Antibody Fv mutants against a Dabb family protein

The target is a Dabb family protein from Sphingomonadaceae.

Target sequence: MFVHIFAFKWKDAATAAHVDAAVRAVVAFRGVVDGLSDVFIGSNVSDNAPEYTTTAAMMFASRQAYDAYVVHPAHVALLDWLVPLIDPIELDFEAVIQDA

Starting Fv, numbered sequentially along its heavy (H:) and light (L:) chains: VH: QVQLVQSGAEVKKPGSSVKVSCKASGGTSKMGSISWVRQAPGQGLEWMGWIHPKADLTNYAQKFQGRVIITADESSNTAYMELNSLKSEDTAVYYCAKLVLNVERRRYNGYYFTLKIWGQGTMVTVSS VL: DIVLTQTPLSLPVSLGDQASISCRSSQSLLDSNGNSSLHWYLQKPGQSPKLLIYKASNRESGVPDRFSGSGSGTDFTLKISRVEAEDLGVYFCSQDDPNYIYTFGAGTKLELK

Computed backbone of the complex, before any changes:
């Protein structure tokens, strides 16, 4: 399993409508993006790095599924308008899965 | 592939205004983000401003604030740049350029955008 | 506003020479992922600018590997290992800062001696 974690600082030009549109677009990837099993996105409630107000985790069946998502038309369409409104961080990893 | 076609050359008098058009054609139907950049004869590139209609974002370089108006008509895939109160130092070639989002699968820097697609330029001459 | 300072403004070369062009930013261009939003363009006479290097060190598709970019934060360099006739023209650095303000360096004219 490959886990894609990201969080956004929203630039001053961003509105509540932009935030809502981004959240809905990310949730909608489930069922459109092959190999994407779970999507979690919400508001950051931590006192650490509170400027990153939107945070998410996306669970992919494999690294190959994530790589296909990166260039997927739905993802690219989101990024086209989203990128100028955000300062993102991304934390990605292969999950350790124990078969005991 | 997307092409940007600009309106023709113009000769203007000081104190007047110019409005240059930039039509996107080919590729996808959506215009996306357009920047305007000018180049005086023998000089470098000077960014003037940017519009992204879906982001509802327009931004101008401080030098041009109050003199430049950048607009877009998504139905015609055309962006416009209007420069008011023209002076002789506004004589330049004016380019529109599309901000192209690039996604690098082999690099973790992921998402970047650059002025990759440029119009042919519009010469605006301001003389008395 | 971010100011990009290029040096030199004119770089006379012979074909086959190594060329080196500097770009310095008045503010750090690092993003939250550790990348620097500094790009390099070549403008040949009578043409629109063309992208060569994005995010400091990444070559655009079709750009020969004799072009390399380096640097981070405020200090950036474009190198051409062996100048060819097709490399002549004006090189610009540019940045797209986090506040959507774009700027260009003044340009470096790469020309024959």
């Amino acid at each position: 399993m490959f886990v894609h974690i990201f969080a956004f600082k929203w630039k001053d030009a961003a509105t509540a409508a932009h935030v809502d549109a981004a959240v809905r677009a990310v949730v909608a990837f489930r069922g459109v993006v092959d190999g994407l099993s779970d999507v979690f996105i919400g508001s950051n409630v931590s006192d650490n790095a509170p400027e990153y107000t939107t945070t998410a985790a996306m669970m992919f069946a494999s690294r190959q599924a994530y790589d296909a998502y990166v260039v997927h038309p739905a993802h690219v369409a989101l990024l086209d308008w989203l990128v100028p409104l955000i300062d993102p961080i991304e934390l990605d990893f292969e999950a350790v899965i124990q078969d005991a | 592939q997307v092409q940007l076609v600009q309106s023709g050359a113009e000769v203007k008098k000081p104190g007047s205004s110019v409005k240059v058009s930039c039509k996107a054609s080919g590729g996808t139907s959506k215009m996306g983000s357009i920047s305007w950049v000018r180049q005086a004869p023998g000089q470098g590139l000077e960014w003037m401003g940017w519009i992204h209609p879906k982001a509802d974002l327009t931004n101008y370089a401080q030098k041009f604030q109050g003199r430049v108006i950048i607009t877009a008509d998504e139905s015609s895939n055309t962006a416009y740049m209007e420069l008011n109160s023209l002076k002789s130092e506004d004589t330049a070639v004016y380019y529109c350029a599309k901000l192209v989002l690039n996604v690098e699968r082999r690099r973790y820097n992921g998402y970047y955008f650059t002025l990759k697609i440029w119009g042919q330029g519009t010469m605006v001459t301001v003389s008395s | 506003d971010i100011v990009l300072t290029q040096t030199p403004l004119s770089l006379p070369v012979s074909l086959g020479d190594q060329a080196s062009i500097s770009c310095r930013s008045s503010q750090s261009l690092l993003d939250s992922n550790g990348n620097s939003s500094l790009h390099w363009y070549l403008q040949k006479p009578g043409q629109s600018p063309k992208l060569l290097i994005y995010k400091a060190s990444n070559r655009e598709s079709g750009v020969p590997d004799r072009f390399s970019g380096s640097g981070s934060g405020t200090d950036f360099t474009l190198k051409i290992s062996r100048v060819e006739a097709e490399d002549l023209g004006v090189y610009f650095c540019s940045q797209d800062d986090p506040n959507y303000i774009y700027t260009f360096g003044a340009g470096t004219k790469l020309e024959l001696k």

All structures and binding effects described here are computational predictions, not measurements.

1. H:H52->F, in CDR-H2, improves predicted binding. The histidine hydrogen-bonds to the side chain and backbone of target D80 and lies against D80 and W81, whereas the phenylalanine rests on target P84. H:L57 also gains contact with P84, and L:N99 forms a hydrogen bond to target K11, while H:W50 leaves P84 and L:S32 loses its bond to the backbone of target P88. An aromatic ring against a proline is a favorable nonpolar pairing, which may outweigh the lost hydrogen bonds. This mutant becomes the parent, on which the next mutation is made.

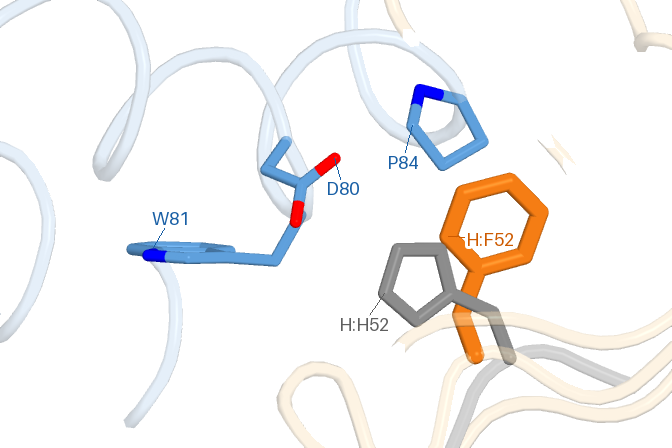
H:H52->F beside target D80, W81 and P84, with the old side chain in gray, the new one in orange and target residues in blue. Throughout, dashed lines are the polar contacts of just the one model drawn; some don't hold up in repeat predictions, and the text doesn't count them.

2. H:L57->D, also in CDR-H2, ranks far lower than the parent. The leucine covers target P84 and L85, and with aspartate the Fv cannot be placed on the target with confidence. A carboxylate is costly to strip of water and would find no partner in these nonpolar side chains, which probably accounts for the result. H:L57 stays.

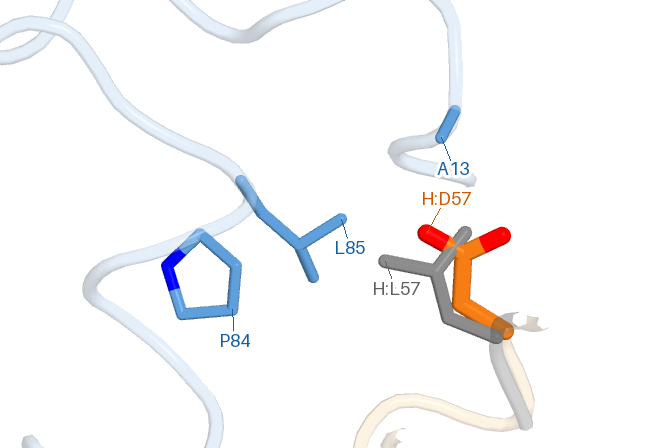
H:L57->D with target A13, P84 and L85.

3. The CDR-H3 mutation H:R107->P is predicted to be helpful. The arginine lies close to target R63, placing two positive charges together. The proline makes no persistent target contact, so the benefit plausibly comes from relieving repulsion, and perhaps from stiffening the loop. Elsewhere, H:Y111 gains contact with target V70 and H:L57 loses contact with P84. The mutant is the new parent.

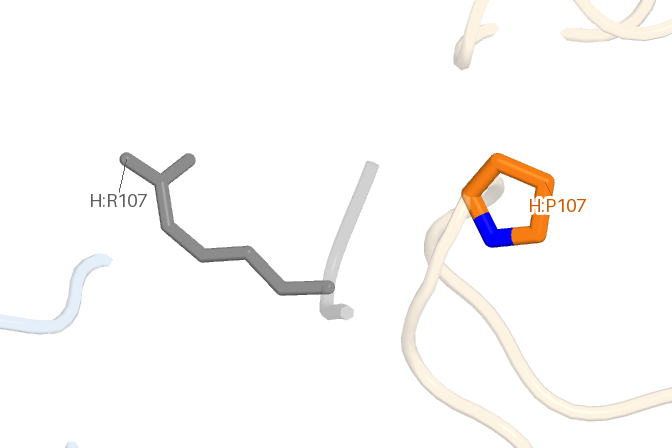
H:R107->P, with the old binder overlaid on the new pose and no target residue near enough to be drawn.

4. With H:N109->S, in CDR-H3, predicted affinity decreases. Neither the asparagine nor the serine engages the target consistently in this parent. H:Y111 loses its contact with target V70, but the contacts otherwise offer no explanation. The parent is retained.

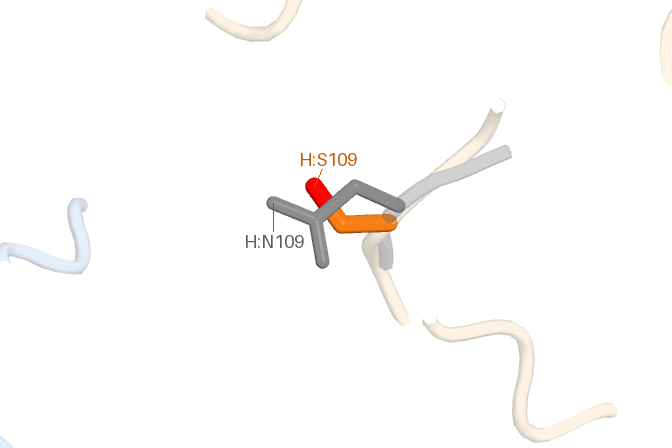
H:N109->S, with no target residue close enough to appear.

5. H:S33->G, in CDR-H1, leaves predicted binding essentially unchanged. The serine only grazes target D80 and the glycine has no regular contact, so little seems to depend on this side chain. H:Y111 again parts from target V70, suggesting that this loss alone does not explain mutant 4. The mutation is not carried forward.

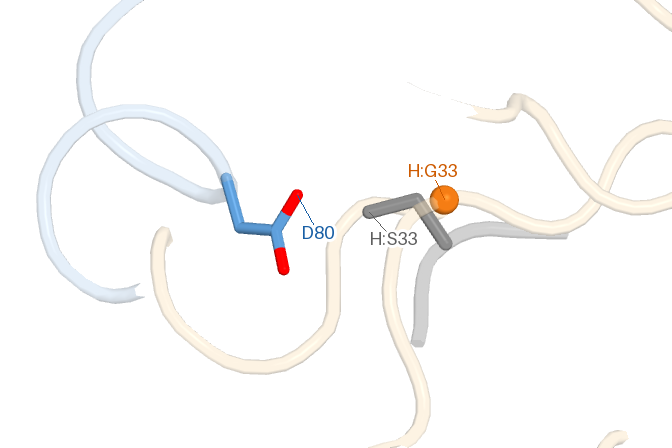
H:S33->G next to target D80.

6. The mutant combining H:L57->V, H:R105->A, H:N109->S and L:P98->K is predicted to bind more tightly. At H:57, the leucine's contact with target L85 gives way to a light touch on A13 and L85, and the position stays nonpolar. H:R105 lies against target V70 and forms a salt bridge with E90; the alanine gives up that bridge and sits against D67 and V70. H:S109, unlike the asparagine, now hydrogen-bonds to target Y66 and E90 and contacts Y66 and V70. In CDR-L3, L:K98 keeps the backbone hydrogen bond that the proline makes to target K11.

The rest of CDR-H3 adjusts: H:L101 gains target D80 and H:V103 gains V76 and L79, while H:Y111 loses V70 and H75, and H:F113 loses D80. Because H:N109->S alone ranks lower, its effect appears to depend on context. Removing the long H:R105 side chain may let the serine reach E90, although no single mutation can be credited. All four pass into the new parent.

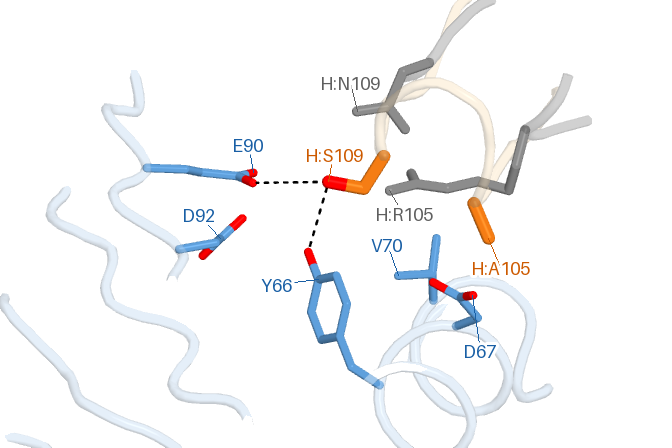
H:R105->A and H:N109->S with target Y66, D67, V70, E90 and D92, the old binder overlaid on the new pose.

7. Predicted binding is reduced by L:Y100->Q, in CDR-L3. The tyrosine ring lies on target V83, whereas the glutamine only brushes K11. H:R106 also loses its packing against target R63. A flexible, polar amide is probably a poor substitute for a broad ring over a valine. The tyrosine is kept.

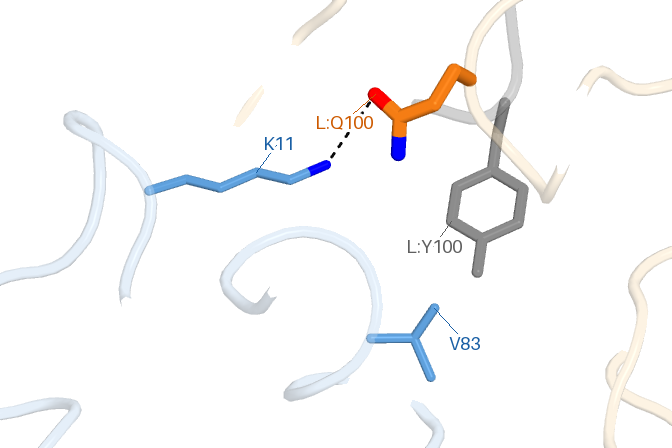
L:Y100->Q with target K11 and V83.

8. H:K54->N, in CDR-H2, is predicted to be harmful. The lysine forms a salt bridge with target D80, while the shorter, neutral asparagine lies against W81 instead. The new contact apparently does not make up for the lost charge pair, and the parent stands.

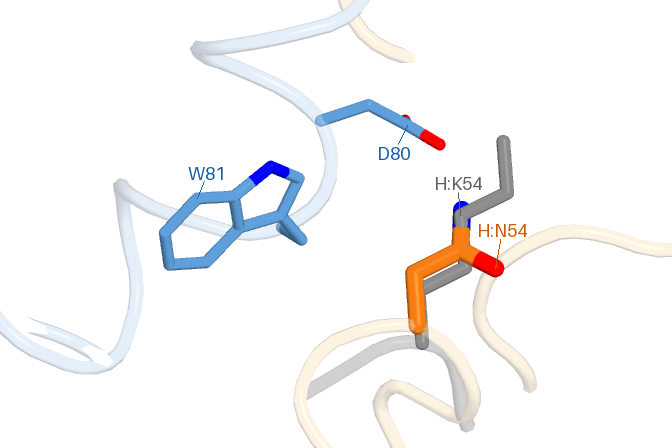
H:K54->N with target D80 and W81.

9. The H:S109->L mutant is predicted to bind more weakly. The serine's hydrogen bonds to target Y66 and E90 disappear, along with its packing on Y66 and V70, and the leucine lies against P88 and E90. H:R106 also loses packing against target D67. In this parent the site seems to suit a small hydroxyl group better than a bulky hydrocarbon, which cannot hydrogen-bond to the glutamate. H:S109 remains.

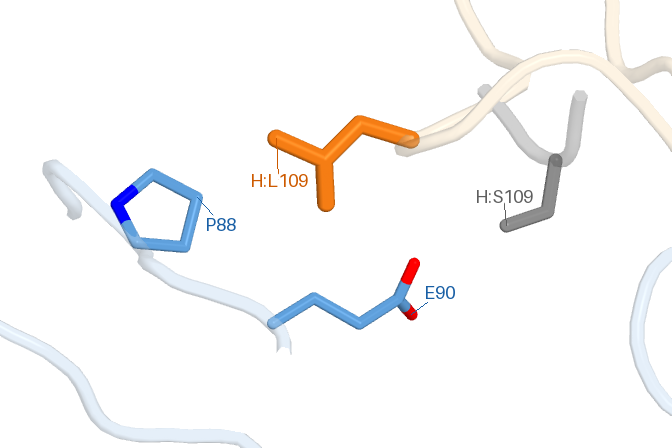
H:S109->L with target P88 and E90, the old binder overlaid on the new pose.

10. Predicted affinity decreases sharply with H:A55->D, in CDR-H2. The alanine hydrogen-bonds through its backbone to target H18 and nestles against W81 and L85. The aspartate still bonds to H18 and lies against it, but no longer contacts the two hydrophobic residues. In CDR-H3, H:L101 gains target V76, H:A105 forms a backbone hydrogen bond to R63, and H:R106 moves away from R63. As in mutant 2, the likely problem is a charge introduced beside the nonpolar surface around L85. The mutation is discarded.

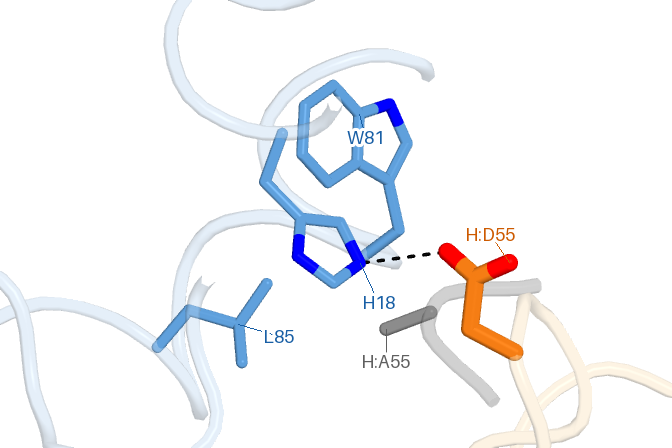
H:A55->D with target H18, W81 and L85.

11. Together, H:F52->Y, H:L101->I, H:V103->I and H:R106->Q greatly reduce predicted binding. In the parent, H:F52 rests on target P84, H:L101 on L79 and D80, and H:V103 on V70, V76 and L79. H:R106 contacts R63 and D67 and forms a salt bridge with the latter. The mutant yields no reliable pose, so its contacts cannot be compared. An added hydroxyl, reshaped aliphatic side chains or the missing positive charge could each contribute, and their effects cannot be separated. None is adopted.

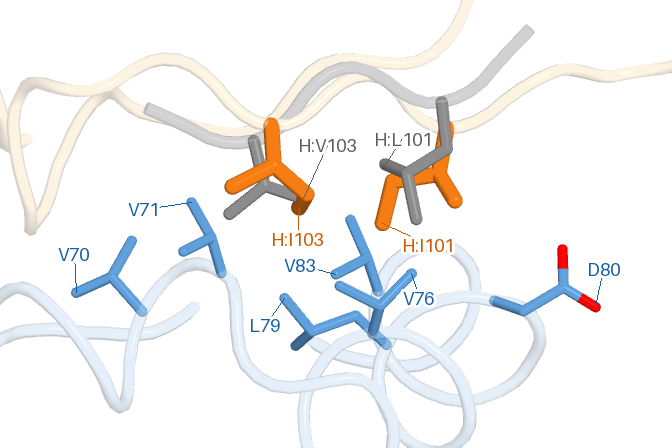
H:V103->I and H:L101->I with target V70, V71, V76, L79, D80 and V83.

12. H:T28->S, in CDR-H1, is predicted to be harmless. Neither residue makes lasting contact with the target, so removing a methyl group here probably matters little. With no gain, the parent keeps its threonine.

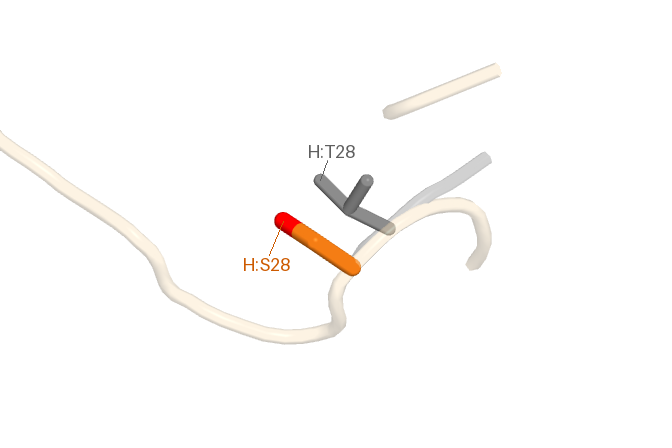
H:T28->S, with no target residue within drawing range.

13. L:A56->V, in CDR-L2, ranks about level with the parent. Neither alanine nor valine engages the target, so the added nonpolar bulk presumably has no target surface to cover. The parent is again retained.

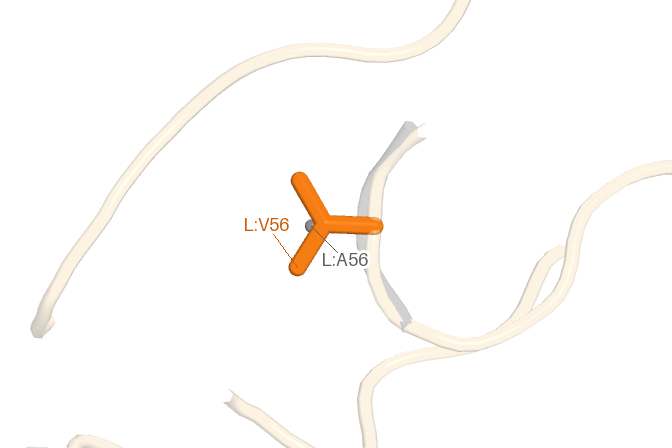
L:A56->V, with no target residue nearby to show.

14. The mutant carrying H:A105->M, H:P107->N, L:K98->R and L:N99->E is predicted to bind much more weakly. The methionine keeps the alanine's contacts with target D67 and V70, and the arginine keeps the backbone hydrogen bond to K11. H:N107 lacks the proline's slight contact with target R63. L:E99 only grazes K11 despite its complementary charge, whereas L:N99 hydrogen-bonds to it.

The pose also shifts. H:A55 loses target L85, H:L101 loses D80 and H:V103 loses V76, while H:Y111 gains H75, H:F113 gains D80 and L:Y100 gains P84. The bulkier residue at H:105 or a looser loop without the proline might displace the Fv, but no mutation is tested in isolation. All four are dropped.

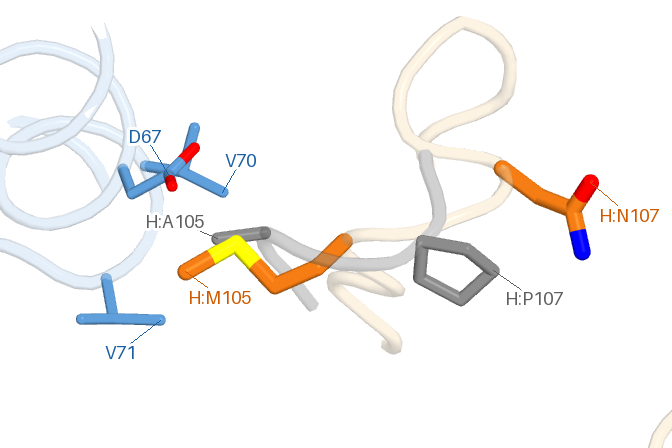
H:A105->M and H:P107->N with target D67, V70 and V71.

The best design overall is mutant 6, which differs from the start by H:H52->F, H:L57->V, H:R105->A, H:R107->P, H:N109->S and L:P98->K. It ranks far higher than the starting Fv, and its interface is predicted with moderate confidence.

Final sequence: VH: QVQLVQSGAEVKKPGSSVKVSCKASGGTSKMGSISWVRQAPGQGLEWMGWIFPKADVTNYAQKFQGRVIITADESSNTAYMELNSLKSEDTAVYYCAKLVLNVEARPYSGYYFTLKIWGQGTMVTVSS VL: DIVLTQTPLSLPVSLGDQASISCRSSQSLLDSNGNSSLHWYLQKPGQSPKLLIYKASNRESGVPDRFSGSGSGTDFTLKISRVEAEDLGVYFCSQDDKNYIYTFGAGTKLELK

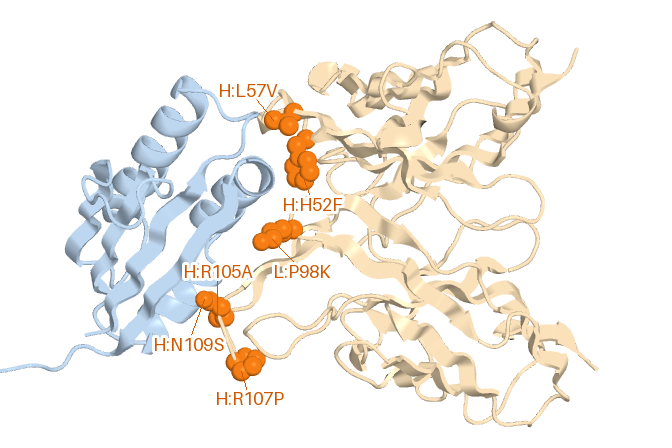
The final complex, with the target in pale blue, the binder in pale orange and side chains that differ from the start as orange spheres.

Against this target, the predictions favor nonpolar coverage of the helical surface running from V70 to L85. The aromatic residues H:W50 and H:F52 cover P84; H:Y111, H:F113 and L:Y100 cover V83; and a small H:A55 fits against W81 and L85. Aliphatic H:L101 and H:V103 together cover V70, V76 and L79, although neither is varied alone.

Among polar contacts, the predictions favor a positive H:K54 opposite target D80 and a small hydroxyl at H:109 for Y66 and E90, the latter only in the setting of mutant 6, which includes H:A105. The best design also pairs H:R106 with target D67 and hydrogen-bonds to K11 through L:K98 and L:N99, contacts whose separate value is untested. The predictions disfavor aspartate at H:55 or H:57 near target L85, arginine at H:107 near R63, leucine at H:109, and glutamine in place of the L:Y100 ring.